# Designing a minibinder against YcnE

The target was the putative monooxygenase YcnE from Vibrio.

Target sequence: MSQFCLIAEIQAHQGKAEAIEAQLKILVEASRKEEGCVAYELYRDETKADLFIMREIWASEQVLEQHQQTAHFQNFVAVAEKENLMASLVARPLTLVV

Starting binder: EKLLDEIIKRETKEVEKPIENVPDRTKRALRRKLERYEKKLYKKFKKDNRYSNPTEVKIAVIIFFLFFLNKIKRIIKKSKK

A model of the two together, with the target as the first chain:
């Protein structure tokens, strides 16, 4: 079984960076408790204040699919939509080289 | 069948439950609107140069389609009050 690695680039709407960060922190706390979550780390870009990076490693692609069905993931999506927090999301799968 | 594809189907069914008593014409119109919106999202993200492969596009479509479904759920809830 091969791990599934990705970087998710999350752009907050103008003025929403603090709000989305708070919701992303809640998402991180819950996601790290999931079986099969190998890594789940949130970063904020040092230059573009509205840009966040999530580094994720899952035990498999199927585990990522299960993560996206969890109550805490669905809650993040619901709040992000209701409060108009997220302008864009790019989730880029990666292969570990070294 | 991939589990990502089933997320959209499952959540679409949840949106339809609160309107089971409306005319069939209205339900079909909502379903068509949801289908058109899903296709619009795929078209949008396939053209965006930040999305370089189908998996990136699919994940983005799922997130923003769920956004749209949540908006629709609120509209339905408001109209029933």
């Amino acid at each position: 079984m091969s791990q599934f690695c990705l970087i998710a680039e999350i752009q907050a709407h103008q003025g929403k960076a603090e709000a989305i960060e708070a919701q992303l922190k809640i998402l991180v706390e819950a996601s790290r408790k999931e079986e099969g979550c190998v890594a789940y780390e949130l970063y904020r870009d040092e230059t573009k204040a509205d840009l966040f990076i999530m580094r994720e490693i899952w035990a498999s692609e199927q585990v990522l699919e299960q993560h996206q069905q969890t109550a805490h993931f669905q809650n993040f999506v619901a709040v992000a939509e209701k409060e108009n927090l997220m302008a864009s999301l790019v989730a880029r799968p990666l292969t570990l080289v070294v | 069948e991939k589990l990502l594809d089933e997320i959209i189907k499952r959540e679409t069914k949840e949106v339809e439950k609160p309107i089971e008593n409306v005319p069939d014409r209205t339900k079909r119109a909502l379903r068509r609107k949801l289908e058109r919106y899903e296709k619009k999202l795929y078209k949008k993200f396939k053209k965006d140069n930040r999305y370089s492969n189908p998996t990136e596009v699919k994940i983005a479509v799922i997130i923003f389609f769920l956004f749209f479904l949540n908006k629709i759920k609120r509209i339905i809830k408001k109209s029933k009050k």

Every structure and binding outcome here was predicted, and nothing was measured.

## The binder's first helix and interface flanks

The first variant changed the binder's proline 18 to valine, and the score was essentially unmoved. Neither side chain, in the first helix, kept in contact with the target. The starting design remained the current lead.

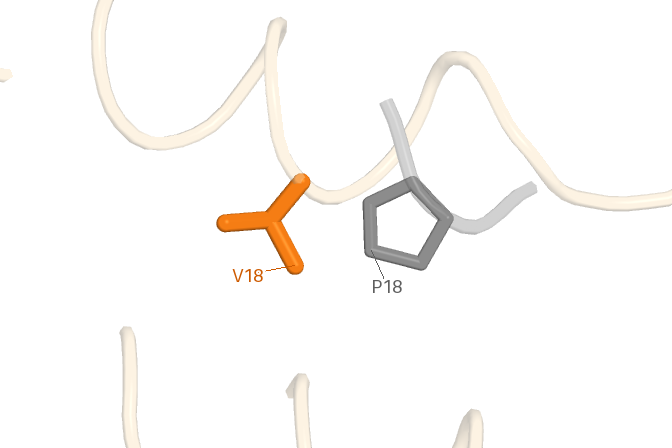
Proline 18 to valine, old binder overlaid on the new pose, with the old side chain gray, the new one orange and no target residue (blue in other close-ups) near enough to draw. Only one of the repeated predictions is pictured each time, with dashes for its possible hydrogen bonds; the discussion ignores those that don't recur across predictions.

Next came lysine 2 to phenylalanine, serine 52 to proline and phenylalanine 67 to methionine. The calculation disfavored the set, and the binder could not be placed reliably. Its Phe67, in the third helix, had covered target Val77, Ala80, Glu81 and Met86, so losing that ring may have contributed.

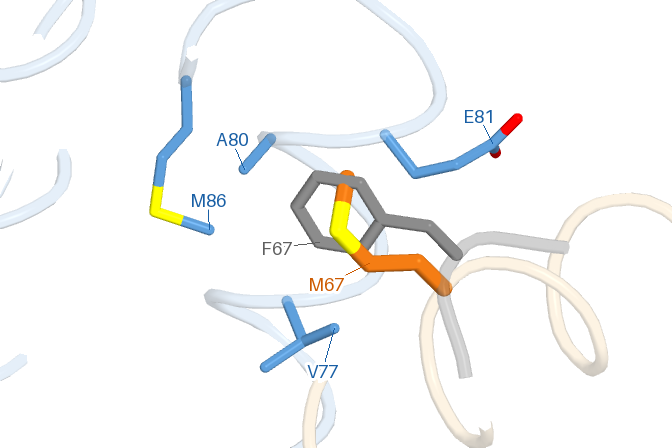
Phenylalanine 67 to methionine, with target Val77, Ala80, Glu81 and Met86.

Leucine 4 to lysine, glutamate 11 to phenylalanine, isoleucine 59 to methionine and arginine 74 to lysine together proved inferior by the score. Binder Ile59 had rested on target Ala91, and Arg74 had paired with target Glu81. The new pose was too uncertain to show what replaced them.

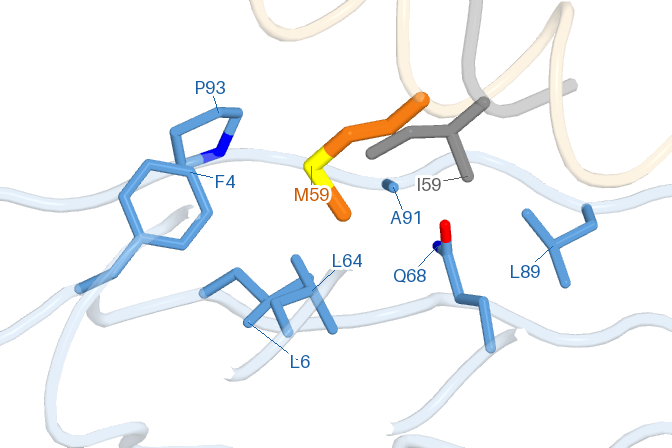
Isoleucine 59 to methionine, near target Phe4, Leu64 and Ala91.

With isoleucine 59 to glycine, phenylalanine 64 to histidine, phenylalanine 67 to isoleucine and arginine 74 to asparagine, predicted affinity decreased. No dependable pose emerged. The edits plausibly stripped away nonpolar surface, including Phe64's contact with target Met86 and Ser88, along with the charge facing target Glu81.

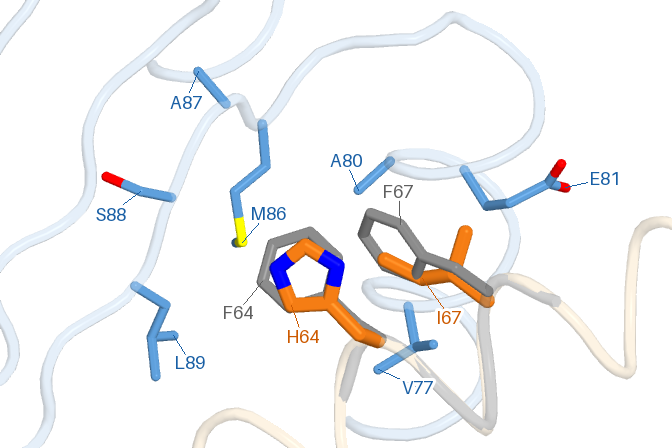
Phenylalanine 67 to isoleucine and phenylalanine 64 to histidine, overlaid on the earlier pose, with target Val77, Met86 and Ser88.

## The third helix against the target's strands

The following variant combined threonine 55 to arginine, glutamate 56 to alanine, lysine 58 to arginine and alanine 60 to asparagine. The modelled interface improved greatly, making this the current lead. The pose shifted, and both new arginines formed salt bridges with target Glu61, while Arg55 added target Phe4 to threonine's contact with Pro93. Ala56 gave up a salt bridge to target Arg92 and settled against Pro93. Where alanine had only grazed target Leu89, Asn60 hydrogen-bonded to the backbone of target Ala91. The edits shared the credit.

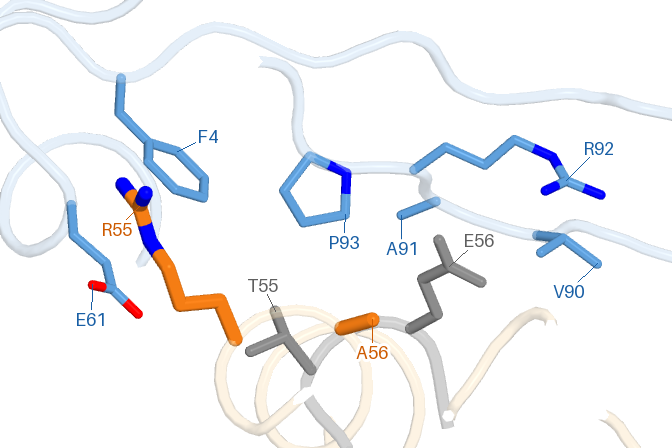
Threonine 55 to arginine and glutamate 56 to alanine, with target Phe4, Glu61, Arg92 and Pro93.

Arginine 55 to valine, asparagine 60 to leucine and arginine 74 to tryptophan had a strongly negative predicted effect. The pose was unreliable, but none of the replacements could have sustained the old polar links to target Glu61, Ala91 and Glu81.

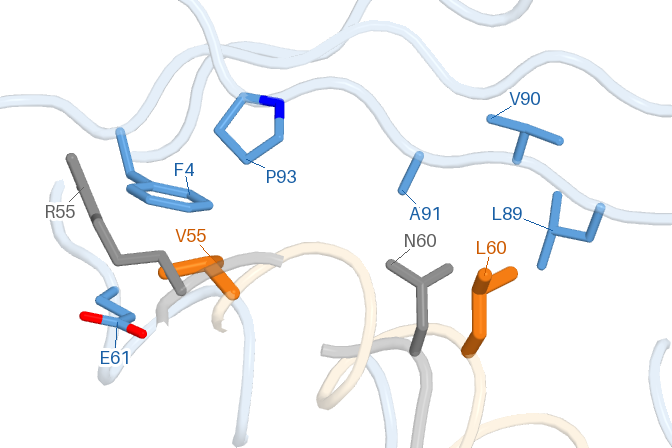
Arginine 55 to valine and asparagine 60 to leucine, with target Phe4, Glu61 and Ala91.

Isoleucine 59 to leucine, isoleucine 62 to arginine and isoleucine 63 to leucine were jointly favored by the calculation and carried forward. Leu59 kept target Phe4 and Ala91 and traded Leu64 for Leu6. Leu63 reached target Phe73 as well as Leu89, while position 62 stayed peripheral. Leucine's branching may have fitted this nonpolar surface better, even though binder Arg55 lost its salt bridge.

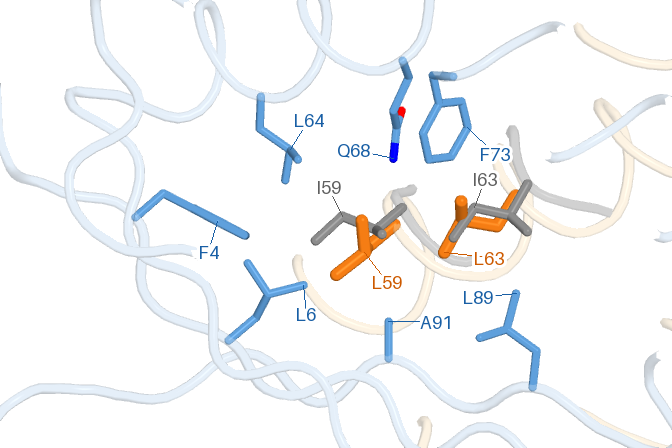
Isoleucines 59 and 63 to leucine, with target Phe4, Leu6, Phe73 and Leu89.

## The target's helical rim

Arginine 74 to glycine, alone, lowered predicted affinity. The arginine had paired with target Glu81 and lain against Lys82, whereas glycine held no contact. Both the lost charge and glycine's poor helix propensity could have mattered.

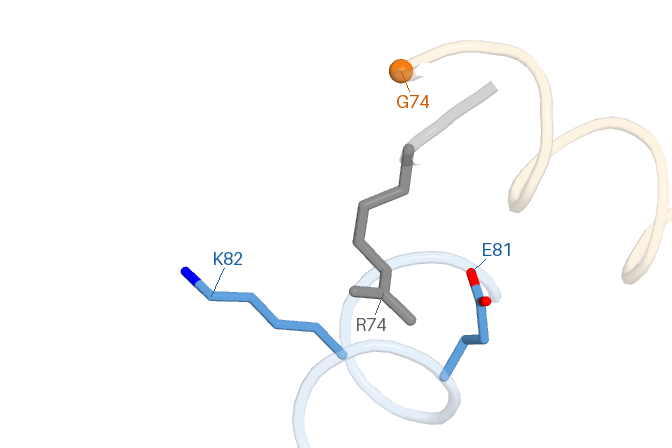
Arginine 74 to glycine, with target Glu81 and Lys82.

A variant with glutamate 35 to lysine, valine 57 to alanine and asparagine 70 to glutamine was superior by the score and became the current lead. Positions 35 and 57 made no lasting target contact. Asn70 had met only target Ala78, but the longer Gln70 also reached Val77 and hydrogen-bonded to Gln74. That reach was a plausible explanation, though it was not tested alone.

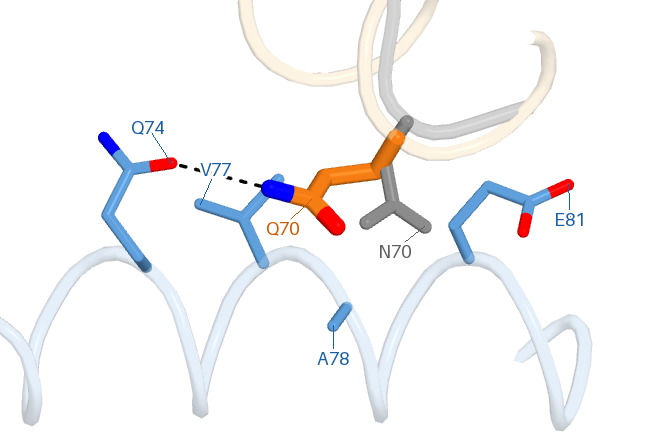
Asparagine 70 to glutamine, with target Gln74, Val77 and Ala78.

After arginine 55 to lysine, phenylalanine 64 to methionine and glutamine 70 to leucine, the modelled interface deteriorated sharply. Leu70 still touched target Gln74, Val77 and Ala78, but could not hydrogen-bond. Lys55 kept target Phe4, and position 64 slipped from marginal contact to none. These modest changes did not fully explain so large a drop.

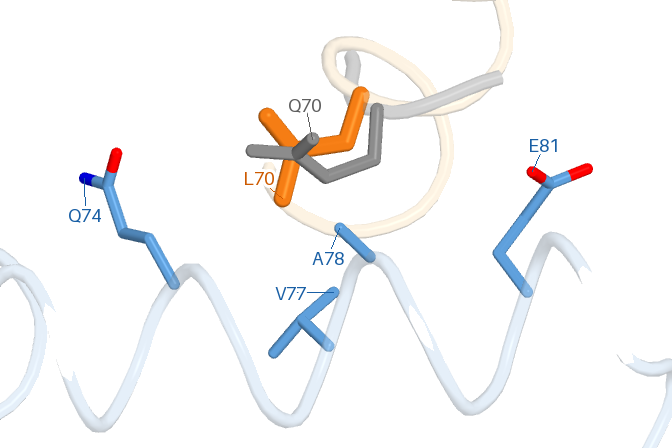
Glutamine 70 to leucine, with target Gln74, Val77 and Ala78.

Arginine 55 to tyrosine, alanine 56 to valine and phenylalanine 67 to leucine were heavily disfavored by the calculation. Tyr55 lost target Phe4, and Val56, like alanine, met only Pro93. Leu67 kept target Val77 and Met86 but missed Ala80. Thinner coverage at both ends of the interface probably contributed.

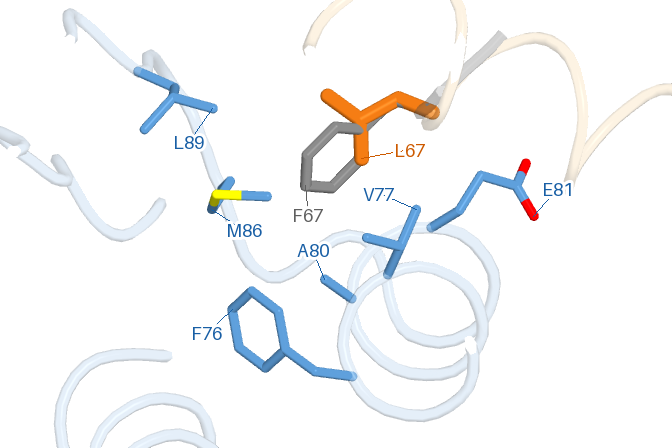
Phenylalanine 67 to leucine, with target Val77, Ala80 and Met86.

## The strand edge and nearby charges

The single edit asparagine 60 to tyrosine was far inferior by the score. The hydrogen bond to target Ala91's backbone vanished, and the ring merely brushed Leu89. This strand edge apparently needed a compact polar partner.

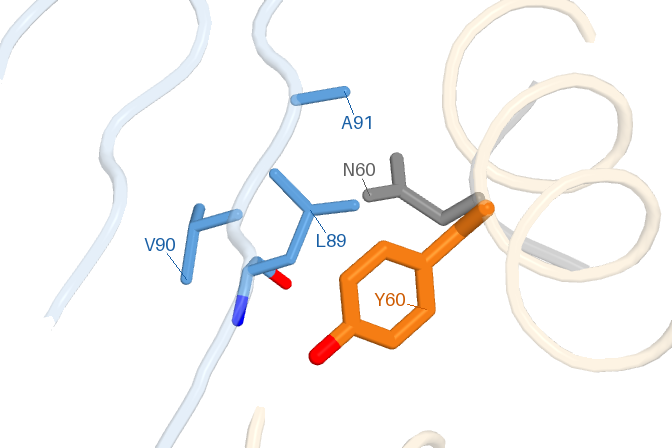
Asparagine 60 to tyrosine, with target Leu89, Val90 and Ala91.

For asparagine 60 to glutamine, leucine 63 to arginine and phenylalanine 64 to tyrosine, the predicted effect was severely negative. With no trustworthy pose, the causes were conjectural: glutamine may have overshot target Ala91, and arginine put a charge where leucine had met target Leu89.

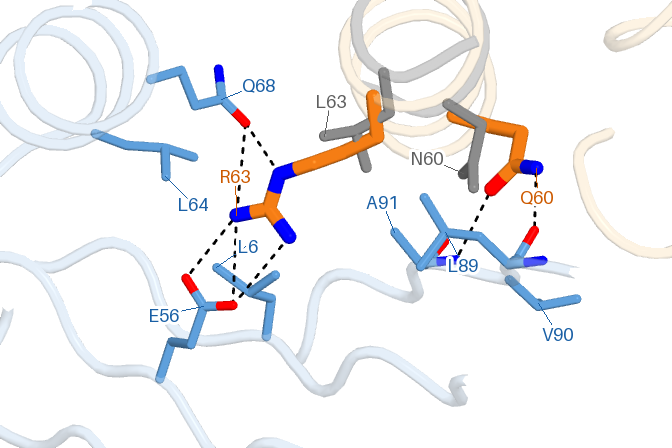
Leucine 63 to arginine and asparagine 60 to glutamine, with target Leu6, Leu89 and Ala91.

Changing arginine 58 to tyrosine decreased predicted affinity. A salt bridge with target Glu61 gave way to a hydrogen bond with Glu65, suggesting that this acidic patch preferred a positive partner.

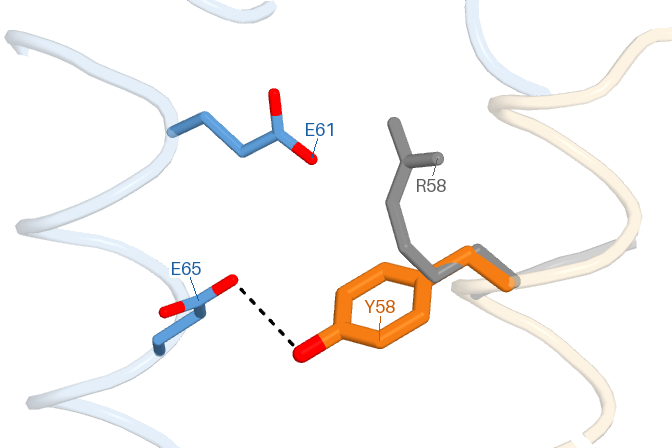
Arginine 58 to tyrosine, with target Glu61 and Glu65.

## The patch around target Val90 and Pro93

Alanine 56 to phenylalanine increased predicted affinity and was kept in the current lead. Alanine had touched only target Pro93, while the ring spanned both Pro93 and Val90. The added nonpolar coverage apparently outweighed losses elsewhere, including binder Gln70's hydrogen bond.

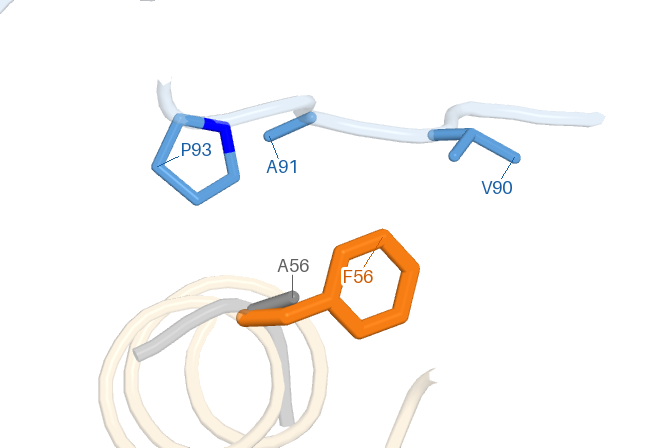
Alanine 56 to phenylalanine, with target Val90, Ala91 and Pro93.

Asparagine 21 to lysine, arginine 50 to glutamate and phenylalanine 56 to alanine had a negative predicted effect. Position 21 stayed clear of the target. In the binder's loop, Glu50 turned a like-charge encounter with target Arg92 into a salt bridge, but Ala56 surrendered Val90. The new bridge was seemingly not enough to compensate.

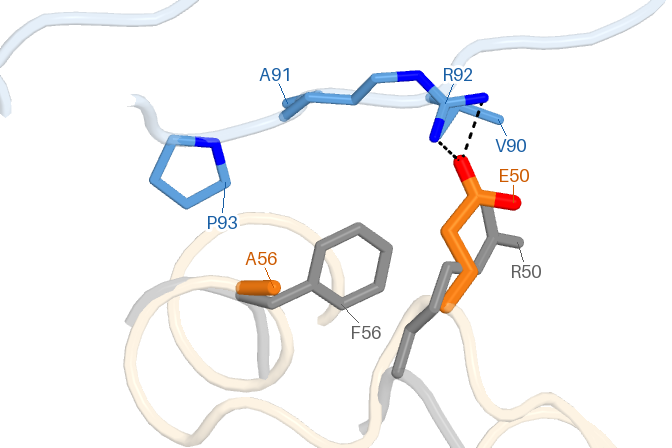
Phenylalanine 56 to alanine and arginine 50 to glutamate, with target Val90, Arg92 and Pro93.

Arginine 50 to methionine was inferior by the score. It removed the positive charge near target Arg92, leaving only a glancing contact, and binder Phe67 lost target Ala80. The contacts offered no clear reason why relieving the apparent repulsion failed to help.

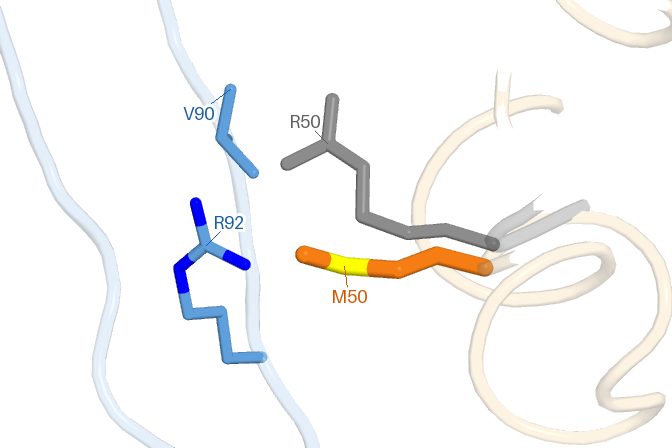
Arginine 50 to methionine, with target Val90 and Arg92.

The modelled interface deteriorated greatly with phenylalanine 56 to leucine, leucine 59 to phenylalanine and leucine 63 to histidine, and the binder's placement became uncertain. The ring at 59 may have crowded target Phe4 and Ala91, and polar histidine may have been a poor match for target Leu89.

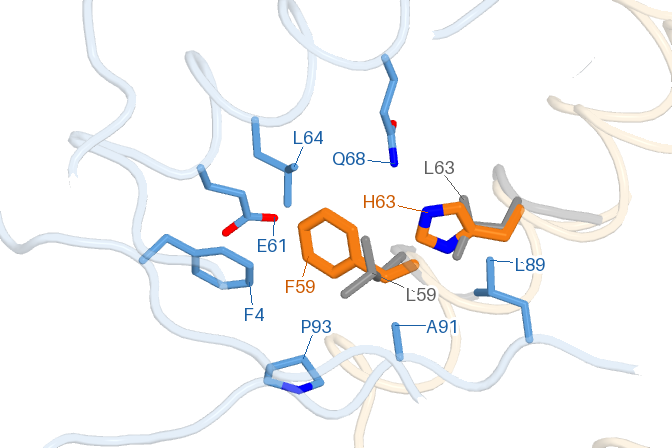
Leucine 59 to phenylalanine and leucine 63 to histidine, with target Phe4, Leu89 and Ala91.

On its own, phenylalanine 56 to leucine was disfavored by the calculation. Leucine kept target Pro93 but, like alanine and valine, missed Val90, suggesting that the ring's reach mattered.

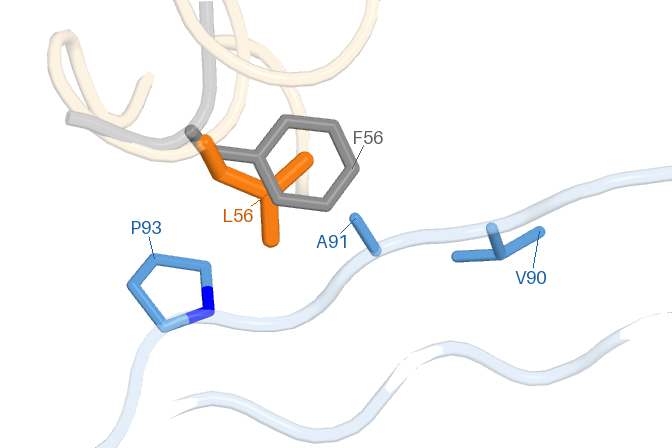
Phenylalanine 56 to leucine, with target Val90, Ala91 and Pro93.

## The interface as a whole

The best design was the lead that gained Phe56. It was far superior to the start by the score, with a confidently predicted interface.

Final binder: EKLLDEIIKRETKEVEKPIENVPDRTKRALRRKLKRYEKKLYKKFKKDNRYSNPRFARLNVRLFFLFFLQKIKRIIKKSKK

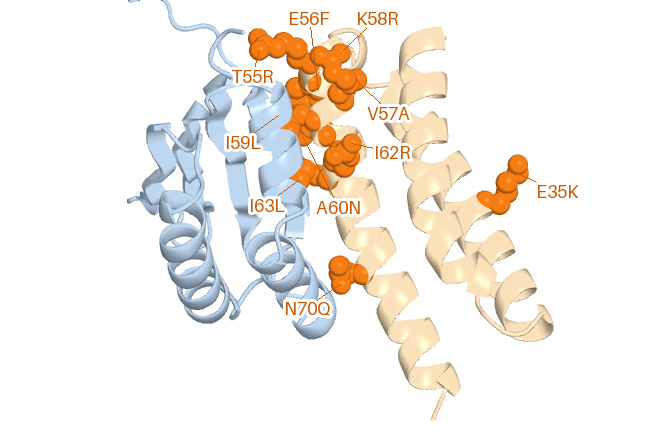
The final complex, with the target pale blue, the binder pale orange and side chains that differ from the start as orange spheres.

The predictions favored a binder whose third helix combined nonpolar coverage with well-placed polar groups. Single edits supported phenylalanine at 56 over target Val90 and Pro93, asparagine at 60 against the backbone of Ala91, and arginines at 58 and 74 facing Glu61 and Glu81.

Grouped edits gave weaker support to binder Arg55 against target Phe4 and Pro93, Leu59 on Phe4 and Ala91, Leu63 on Leu89, Phe67 across Val77, Ala80 and Met86, and Gln70 beside Val77 and Ala78.

The calculation disfavored smaller side chains at binder position 56, a bulky ring at 60, uncharged replacements at 58 or 74, and methionine in place of Arg50, despite the like charge nearby. Variants that put a polar residue at 63 or removed the ring at 67 were also predicted to bind less well, though always alongside other edits.